Student: A cysteine closes the chain of this MBL fold metallo-hydrolase, and it sits in the loop-rich site that our nanobody faces.

The target is: MKPKIEEIDFGKVVINGENYRDKDLIVYWDGTIETREKSHTFSEKDFKSILKKKPETVIISTGFYDCVKVDNMIDVLGRLHKVKVIKSRTQEACKTFNELEGKIAIFIHPTC

The starting nanobody, numbered sequentially rather than by an antibody scheme, is: EVQLVESGGGLVQAGGSLRLSCVASGIDISQNEMAWYRQPPGNERDWVATIFADRTAYADSVKGRFTVSRDNAKNTLYLQMNSLEPEDTATYYCWDDNDRIWGQGTLVTVSS

Predicted structure:
Amino acid sequence: MKPKIEEIDFGKVVINGENYRDKDLIVYWDGTIETREKSHTFSEKDFKSILKKKPETVIISTGFYDCVKVDNMIDVLGRLHKVKVIKSRTQEACKTFNELEGKIAIFIHPTC
Amino acid sequence: EVQLVESGGGLVQAGGSLRLSCVASGIDISQNEMAWYRQPPGNERDWVATIFADRTAYADSVKGRFTVSRDNAKNTLYLQMNSLEPEDTATYYCWDDNDRIWGQGTLVTVSS
């Protein structure tokens, strides 16, 4: 069952009652949660890793202040793999994830 | 040359206070996401606090006791540590998340 992002604030994400502090997250529709050390970069490699689970939609949060640099090739890769790509600031991205149905993956950058 | 230099560490009794400073040179940190980490003896480096613009985030173990701040005119990051406990004993590091640069660290020892 797709998890709900219960809380999103600067530097804090709560999912399934667990607090995730100051880390980037990848959350999948099947309940899988991955963490990575924070970075202001979302690369082609990061996107390809998510594509391995064959999502229908990938939501890429750009941070609370749009600090994340998203590789320009990701839009092209999304079209090639027939995956919808949504980019927005973190709070909006998390709201979209909770609202959408289907095979949704989200990249969460919880700081700037 | 870009450097972050921490200072203000020392020996303090439990219940006491210290203020750590991190002076940046070669870069302007006023618009950067900055953080404090700490490495307890024999353990891995743990996140303590993050600041970007007017937003701050804290590890649960230090919330309410520690305050991160900065002085843009002095290009300096601060960590005010109150109500210190023996568990706060660690080497404290300044981290510039934008430039991916660590300081050299300053040792804080809290005696019971």
């Amino acid at each position: 069952m797709k998890p709900k992002i219960e809380e999103i604030d600067f530097g804090k994400v709560v999912i399934n009652g667990e607090n995730y502090r100051d880390k980037d997250l990848i959350v999948y529709w099947d309940g899988t949660i991955e963490t990575r050390e924070k970075s202001h970069t979302f690369s082609e490699k990061d996107f390809k890793s998510i594509l391995k689970k064959k999502p229908e939609t990938v939501i890429i949060s750009t941070g609370f202040y749009d600090c994340v640099k998203v590789d320009n090739m990701i839009d092209v890769l999304g079209r090639l793999h027939k995956v919808k790509v949504i980019k927005s600031r973190t709070q909006e991205a998390c709201k979209t994830f909770n609202e959408l149905e289907g095979k949704i993956a989200i990249f969460i950058h919880p700081t700037c | 040359e870009v450097q972050l230099v921490e200072s203000g560490g020392g020996l303090v009794q439990a219940g006491g206070s210290l203020r750590l400073s991190c002076v940046a040179s070669g870069i302007d940190i006023s618009q950067n996401e900055m953080a404090w980490y700490r490495q307890p003896p024999g353990n891995e480096r743990d996140w303590v606090a993050t600041i970007f613009a007017d937003r701050t985030a804290y590890a649960d173990s230090v919330k309410g006791r520690f305050t991160v701040s900065r002085d843009n005119a002095k290009n300096t990051l601060y960590l005010q540590m109150n109500s210190l406990e023996p568990e706060d004993t660690a080497t404290y590091y300044c981290w510039d998340d934008n430039d991916r640069i660590w300081g050299q660290g300053t040792l804080v020892t809290v005696s019971s």

How do they meet?

Tutor: Every structure and outcome here is a computed prediction, not a measurement. That cysteine, the target's Cys112, joins its Phe10, Tyr65 and Cys67 around the binder's Phe52 in CDR2. Binder residues Glu33 in CDR1, Arg55 in CDR2 and Asp60 in the framework form salt bridges with target Lys38, Asp9 and Arg21, respectively.

Student: The first round is Q31V/A53L/N98F, one change in each CDR. Gln31 and Ala53 have no steady contacts, and Asn98 only grazes target His40. What happens?

Tutor: It ranks better and becomes the running best. Leu53 rests on target Tyr65, and Phe98 on target His40, Cys67 and Cys112, while Val31 finds no partner. Burying more nonpolar surface probably helps, though no change is isolated.

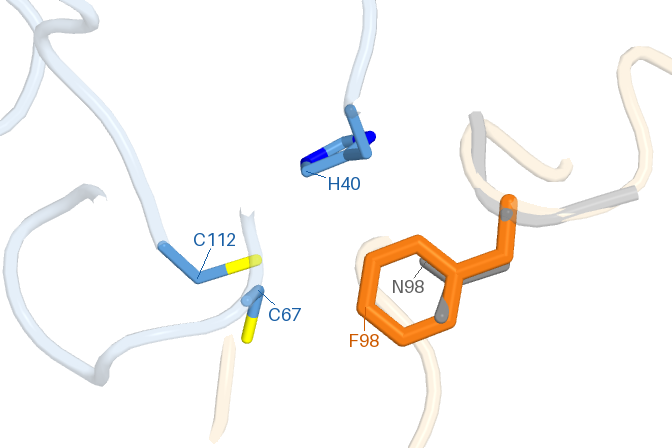
N98F beside target His40, Cys67 and Cys112, with the old side chain gray, the new orange and the target blue. These views use one predicted model apiece and draw its polar contacts as dashes; the text counts only contacts that most of the models share.

Student: What about E33M/F52V/R55L? Besides their salt bridges, Glu33 hydrogen-bonds to target Thr111 and the Cys112 backbone, and Arg55 shares target Phe10 and Tyr65 with Phe52.

Tutor: This ranks far worse, with no reliable binding pose from which to read contacts. Losing two charges and a ring offers several possible causes.

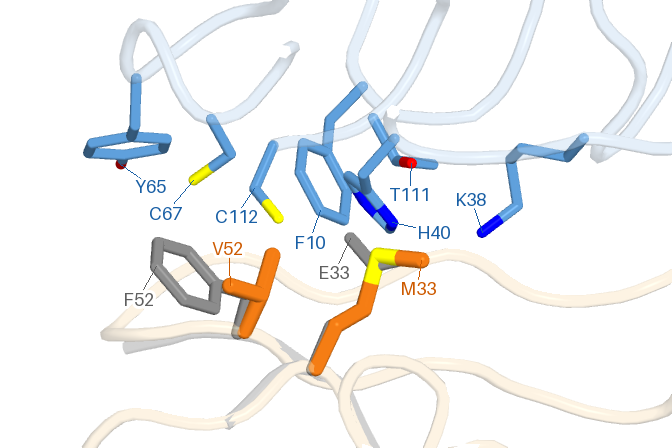
E33M/F52V overlaid on the earlier pose, near target Phe10, Lys38 and Tyr65.

Student: F52I/D54G/A57T stays within CDR2. Phe52 and Ala57 contact target Phe10, and Asp54 brushes target Tyr65.

Tutor: It comes out far behind, and its placement is uncertain. Isoleucine may fail to replace the ring's broad face, but the other changes could also matter.

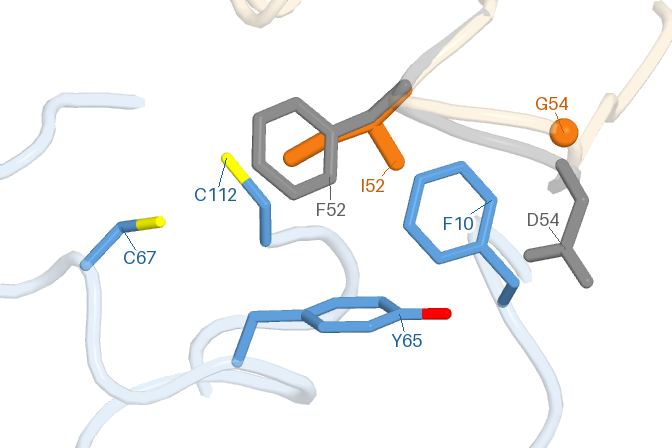
F52I/D54G overlaid on the earlier pose, near target Phe10 and Tyr65.

Student: And R55W alone? Arg55 pairs with target Asp9 while lying against target Phe10 and Tyr65.

Tutor: That is expected to reduce affinity sharply, and no dependable pose emerges. Tryptophan offers packing surface but no positive charge, so the salt bridge, or arginine's slender shape, seems important.

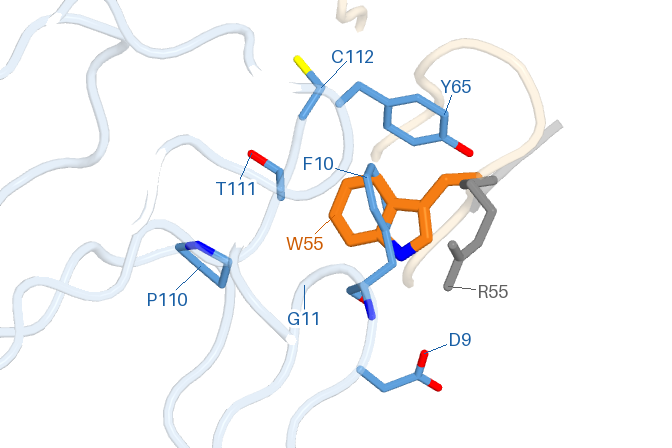
R55W overlaid on the earlier pose, near target Asp9, Phe10 and Tyr65.

Student: E33T/T50V/R55M replaces the partners of target Lys38 and Asp9, plus CDR2's Thr50, which skims target Phe10 and Asp22.

Tutor: The design ranks far worse and cannot be placed confidently. Methionine keeps much of arginine's reach, but neither it nor threonine can form a salt bridge, a plausible cost.

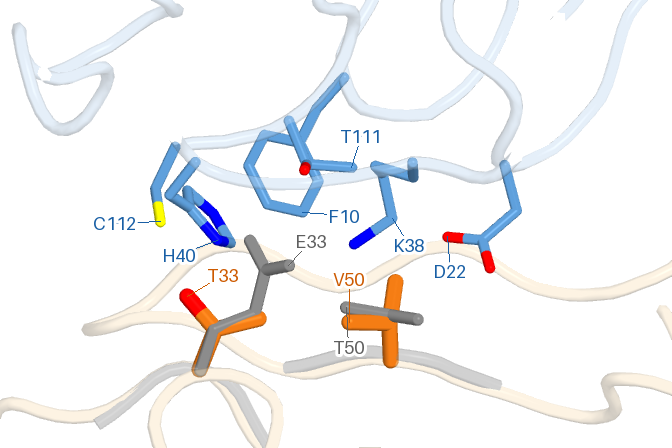
E33T/T50V overlaid on the earlier pose, near target Asp22, Lys38 and Thr111.

Student: How does E33L do by itself? Glu33 links target Lys38, Thr111 and Cys112.

Tutor: It falls far behind, without a settled pose. Leucine is similar in size but has no charge or side-chain hydrogen bonding, which suggests that this spot needs the carboxylate.

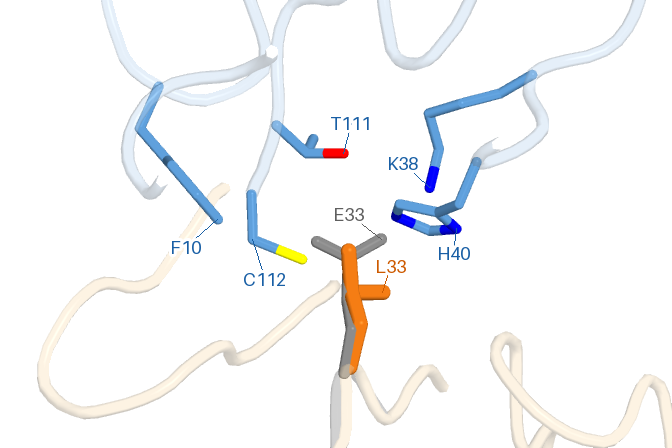
E33L overlaid on the earlier pose, near target Lys38, Thr111 and Cys112.

Student: E33R/L53G/F98Y alters that glutamate, the leucine on target Tyr65 and the ring on target His40.

Tutor: A large drop in affinity is predicted, with the pose unresolved. Arginine could repel target Lys38, and glycine gives up leucine's packing, but the three effects cannot be separated.

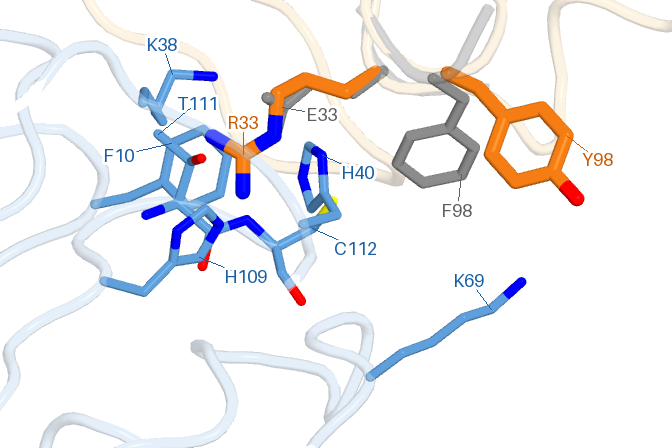
E33R/F98Y overlaid on the earlier pose, near target Lys38, His40 and Cys112.

Student: What of R55S/R100S? Arg55 pairs with target Asp9, while CDR3's Arg100 pairs with target Glu37 and hydrogen-bonds to the target's Lys38 backbone.

Tutor: It ranks far worse and has no trustworthy pose. Short, neutral serines presumably leave both target acids without their partners.

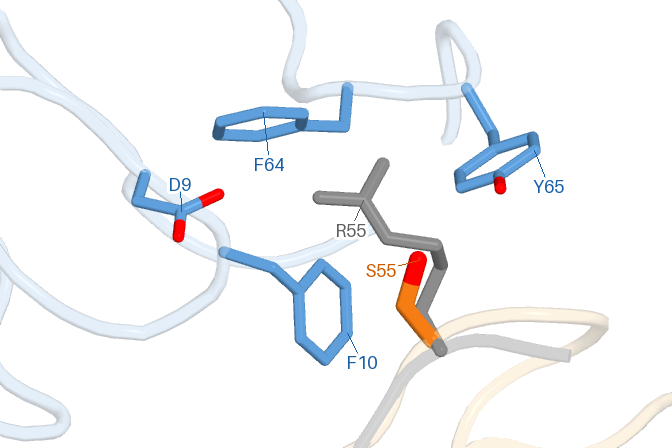
R55S overlaid on the earlier pose, near target Asp9, Phe10 and Tyr65.

Student: Next is E33Q/F52W/D97Y. Glu33 and CDR3's Asp97 both pair with target Lys38, Asp97 also hydrogen-bonds to target His40, and Phe52 meets the target's aromatic rings.

Tutor: The prediction puts it far behind, with no clear docking. Both salt bridges to that lysine become impossible, and tryptophan may be too bulky.

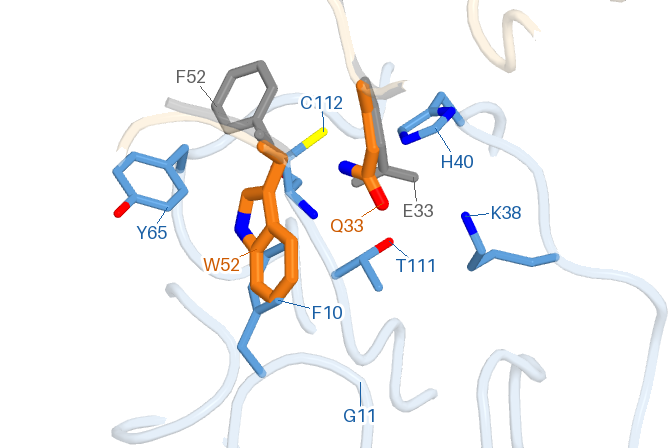
E33Q/F52W overlaid on the earlier pose, near target Phe10, Lys38 and Tyr65.

Student: And L53I/D97T/F98A? Leu53 touches target Tyr65, Asp97 target Lys38 and His40, and Phe98 that histidine and both target cysteines.

Tutor: It ranks worse, though it keeps a pose. Ile53 loses steady contact, Thr97 lies against target Lys38 and His40 without the polar bonds, and Ala98 hardly reaches the histidine. Thinner packing is a likely contributor.

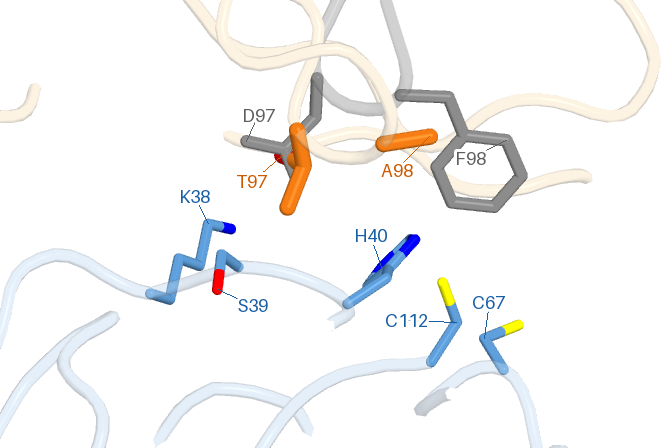
D97T/F98A beside target Lys38, His40, Cys67 and Cys112.

Student: T50M changes a residue in only light contact with target Phe10 and Asp22. How does it fare?

Tutor: It is expected to reduce affinity greatly, and the pose becomes unreliable. Those light contacts hardly explain this; perhaps a longer side chain has no room.

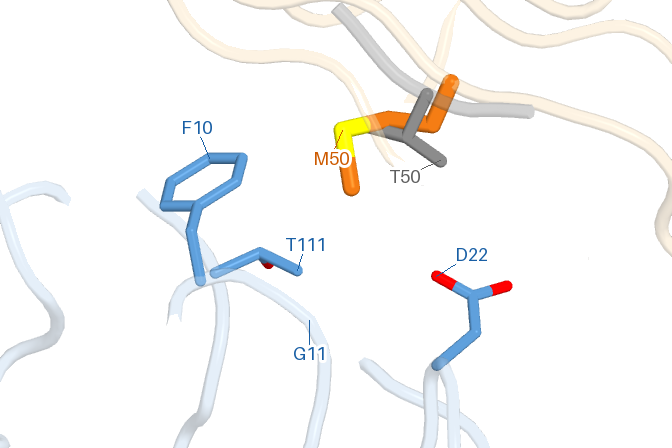
T50M beside target Phe10, Asp22 and Thr111.

Student: A57W/F98E replaces the alanine on target Phe10 and the ring on target His40, Cys67 and Cys112.

Tutor: That pair ranks far worse, with no convincing placement. Tryptophan may crowd its neighbors, while glutamate would bring charge where nonpolar packing seems preferred.

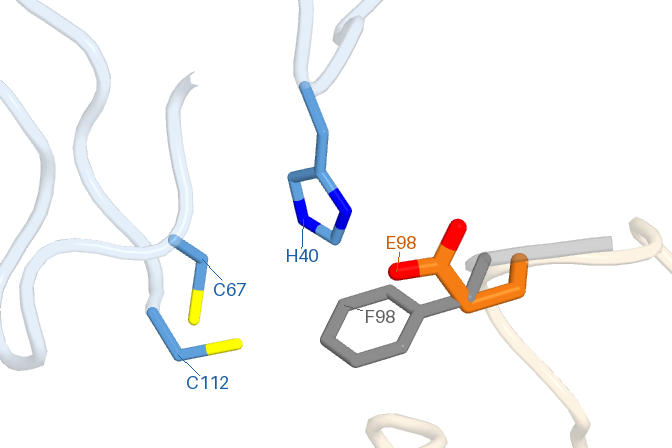
F98E beside target His40, Cys67 and Cys112.

Student: What if F98Y just adds a hydroxyl to that same ring?

Tutor: It comes out far behind and loses a reliable pose. Since the change is isolated, the fit around the ring's tip may be too tight, or too nonpolar, for a hydroxyl.

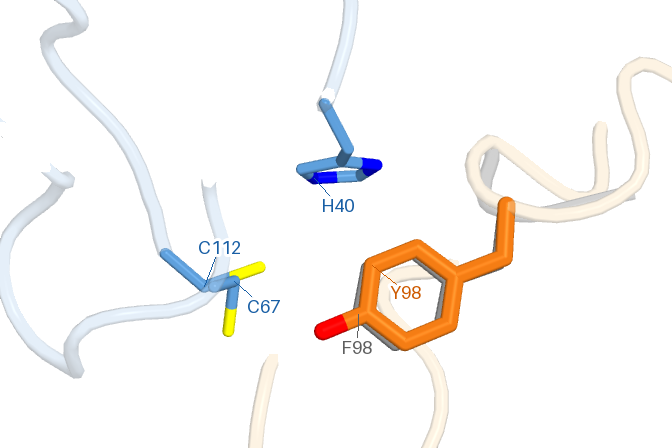
F98Y beside target His40, Cys67 and Cys112.

Student: A57S also adds a hydroxyl, to the alanine against target Phe10.

Tutor: This is expected to enhance affinity, and it joins the running best. Ser57 still rests on target Phe10, while the binder's Tyr37 loses a hydrogen bond to target Asp22. The contacts do not explain the gain.

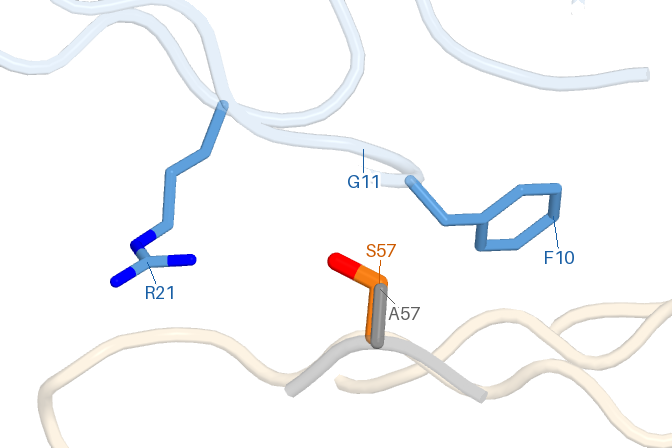
A57S beside target Phe10, Gly11 and Arg21.

Student: From there, E33S/F98Y changes the partner of target Lys38 and the ring on target His40.

Tutor: It ranks far worse, its pose undetermined. The tyrosine already does badly alone, and serine probably cannot sustain glutamate's polar network.

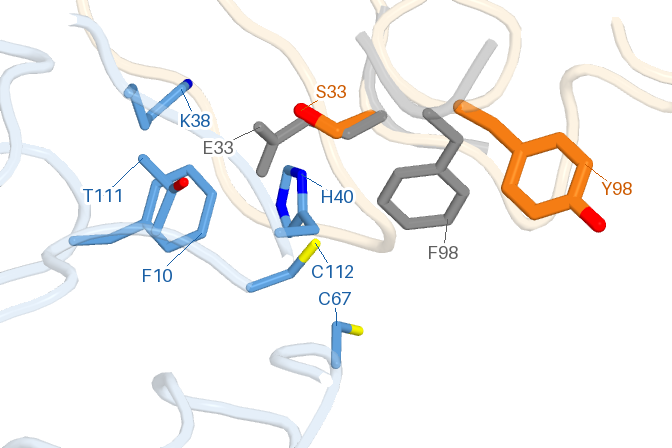
E33S/F98Y overlaid on the earlier pose, near target Lys38, His40 and Cys112.

Student: How about F52Y/T56S/S57F? All three CDR2 residues touch target Phe10, Thr56 only faintly.

Tutor: Predicted affinity drops steeply, and no firm pose remains. Added bulk at binder position 52 or 57 could crowd that target ring.

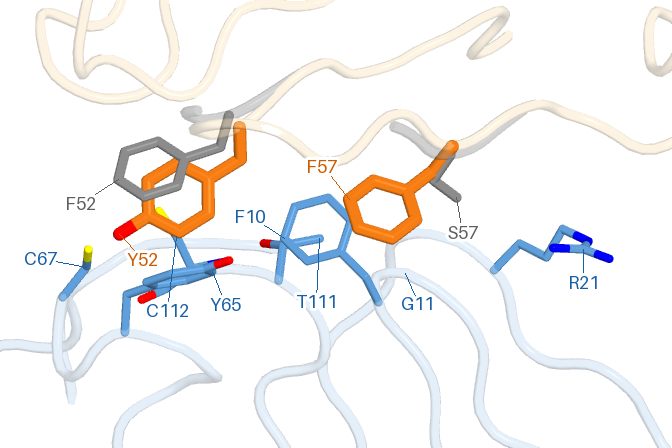
F52Y/S57F overlaid on the earlier pose, near target Phe10, Arg21 and Tyr65.

Student: In D54Y/S57G/F98N, the aspartate brushes target Tyr65, the serine meets target Phe10, and the phenylalanine covers target His40 and both cysteines.

Tutor: It lands far behind, with uncertain geometry. Restoring asparagine likely forfeits the ring's packing, although the CDR2 changes may add to the loss.

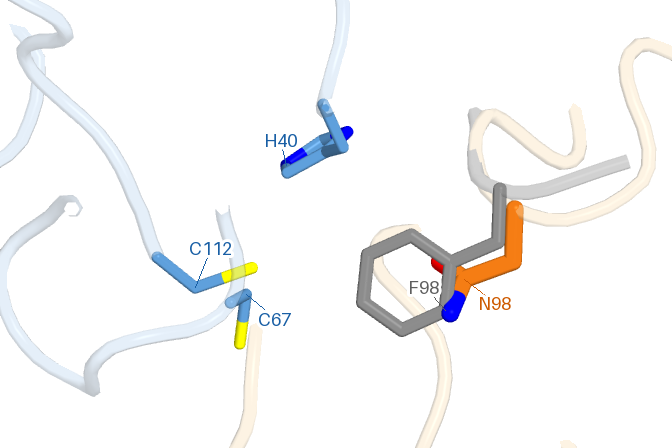
F98N overlaid on the earlier pose, near target His40, Cys67 and Cys112.

Student: And F52I/R55S? Both old residues lie against target Phe10 and Tyr65, and Arg55 pairs with target Asp9.

Tutor: This ranks far worse, lacking a credible pose. Smaller side chains probably leave the aromatic patch poorly covered, and serine cannot keep the salt bridge.

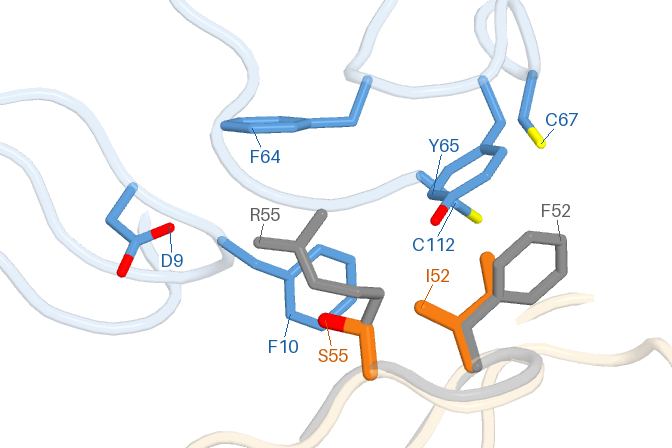
F52I/R55S overlaid on the earlier pose, near target Asp9, Phe10 and Tyr65.

Student: What does Y58Q/D97S do? CDR2's Tyr58 grazes target Arg21, and Asp97 now rests against target His40 and hydrogen-bonds to it.

Tutor: It comes out ahead and becomes the running best. Gln58 still only grazes target Arg21, and Ser97 keeps just a faint contact with target His40. These contacts offer no explanation, and neither change can be credited alone.

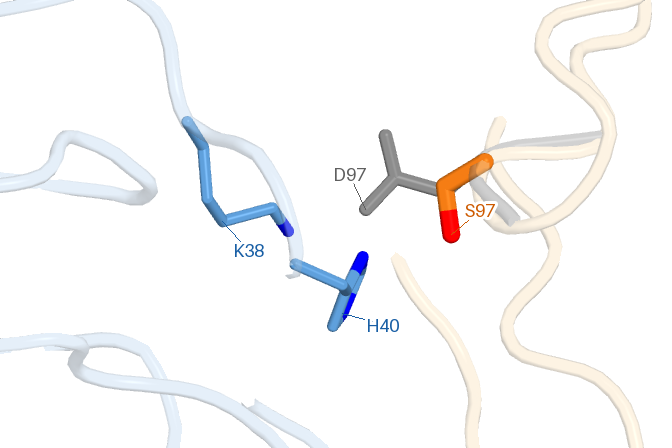
D97S beside target Lys38 and His40.

Student: Which design is best overall?

Tutor: The one carrying Q31V/A53L/A57S/Y58Q/D97S/N98F, which ranks far better than the start and has a confidently predicted interface.

Its sequence is: EVQLVESGGGLVQAGGSLRLSCVASGIDISVNEMAWYRQPPGNERDWVATIFLDRTSQADSVKGRFTVSRDNAKNTLYLQMNSLEPEDTATYYCWDSFDRIWGQGTLVTVSS

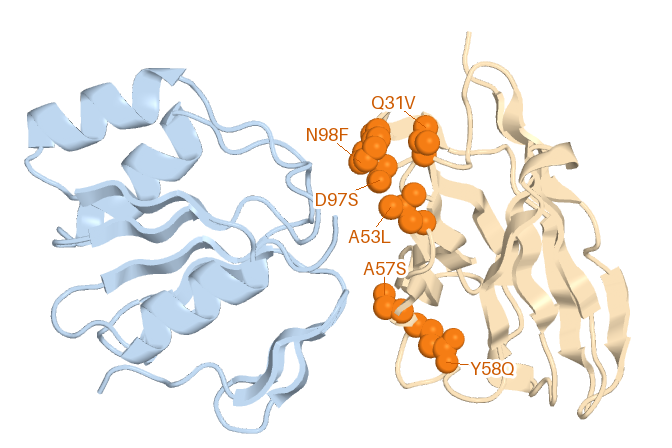
The whole final complex, with the target pale blue, the binder pale orange and side chains that differ from the start as orange spheres.

Student: So what does this target want from a binder?

Tutor: The predictions favor a snug nonpolar center bordered by matched charges. The binder's Phe52 covers target Phe10, Tyr65 and both cysteines, its Leu53 adds packing on that tyrosine, and its Phe98 covers target His40 and the cysteines. Around them, the binder should keep Glu33 for target Lys38 and Thr111, and Arg55 for target Asp9. Binder Trp47, Asp60 and Arg100 also engage target Asp22, Arg21 and Glu37, respectively, though none is changed alone.

Small side chains are favored at binder positions 50 and 57, namely threonine, which hydrogen-bonds to target Asp22, and serine, while position 97 need not be acidic. The predictions argue against neutralizing binder Glu33 or Arg55, lengthening Thr50, or adding even a hydroxyl to Phe98. Replacing Phe52 or putting a large ring at position 57 also looks risky, although that evidence comes only from combined changes.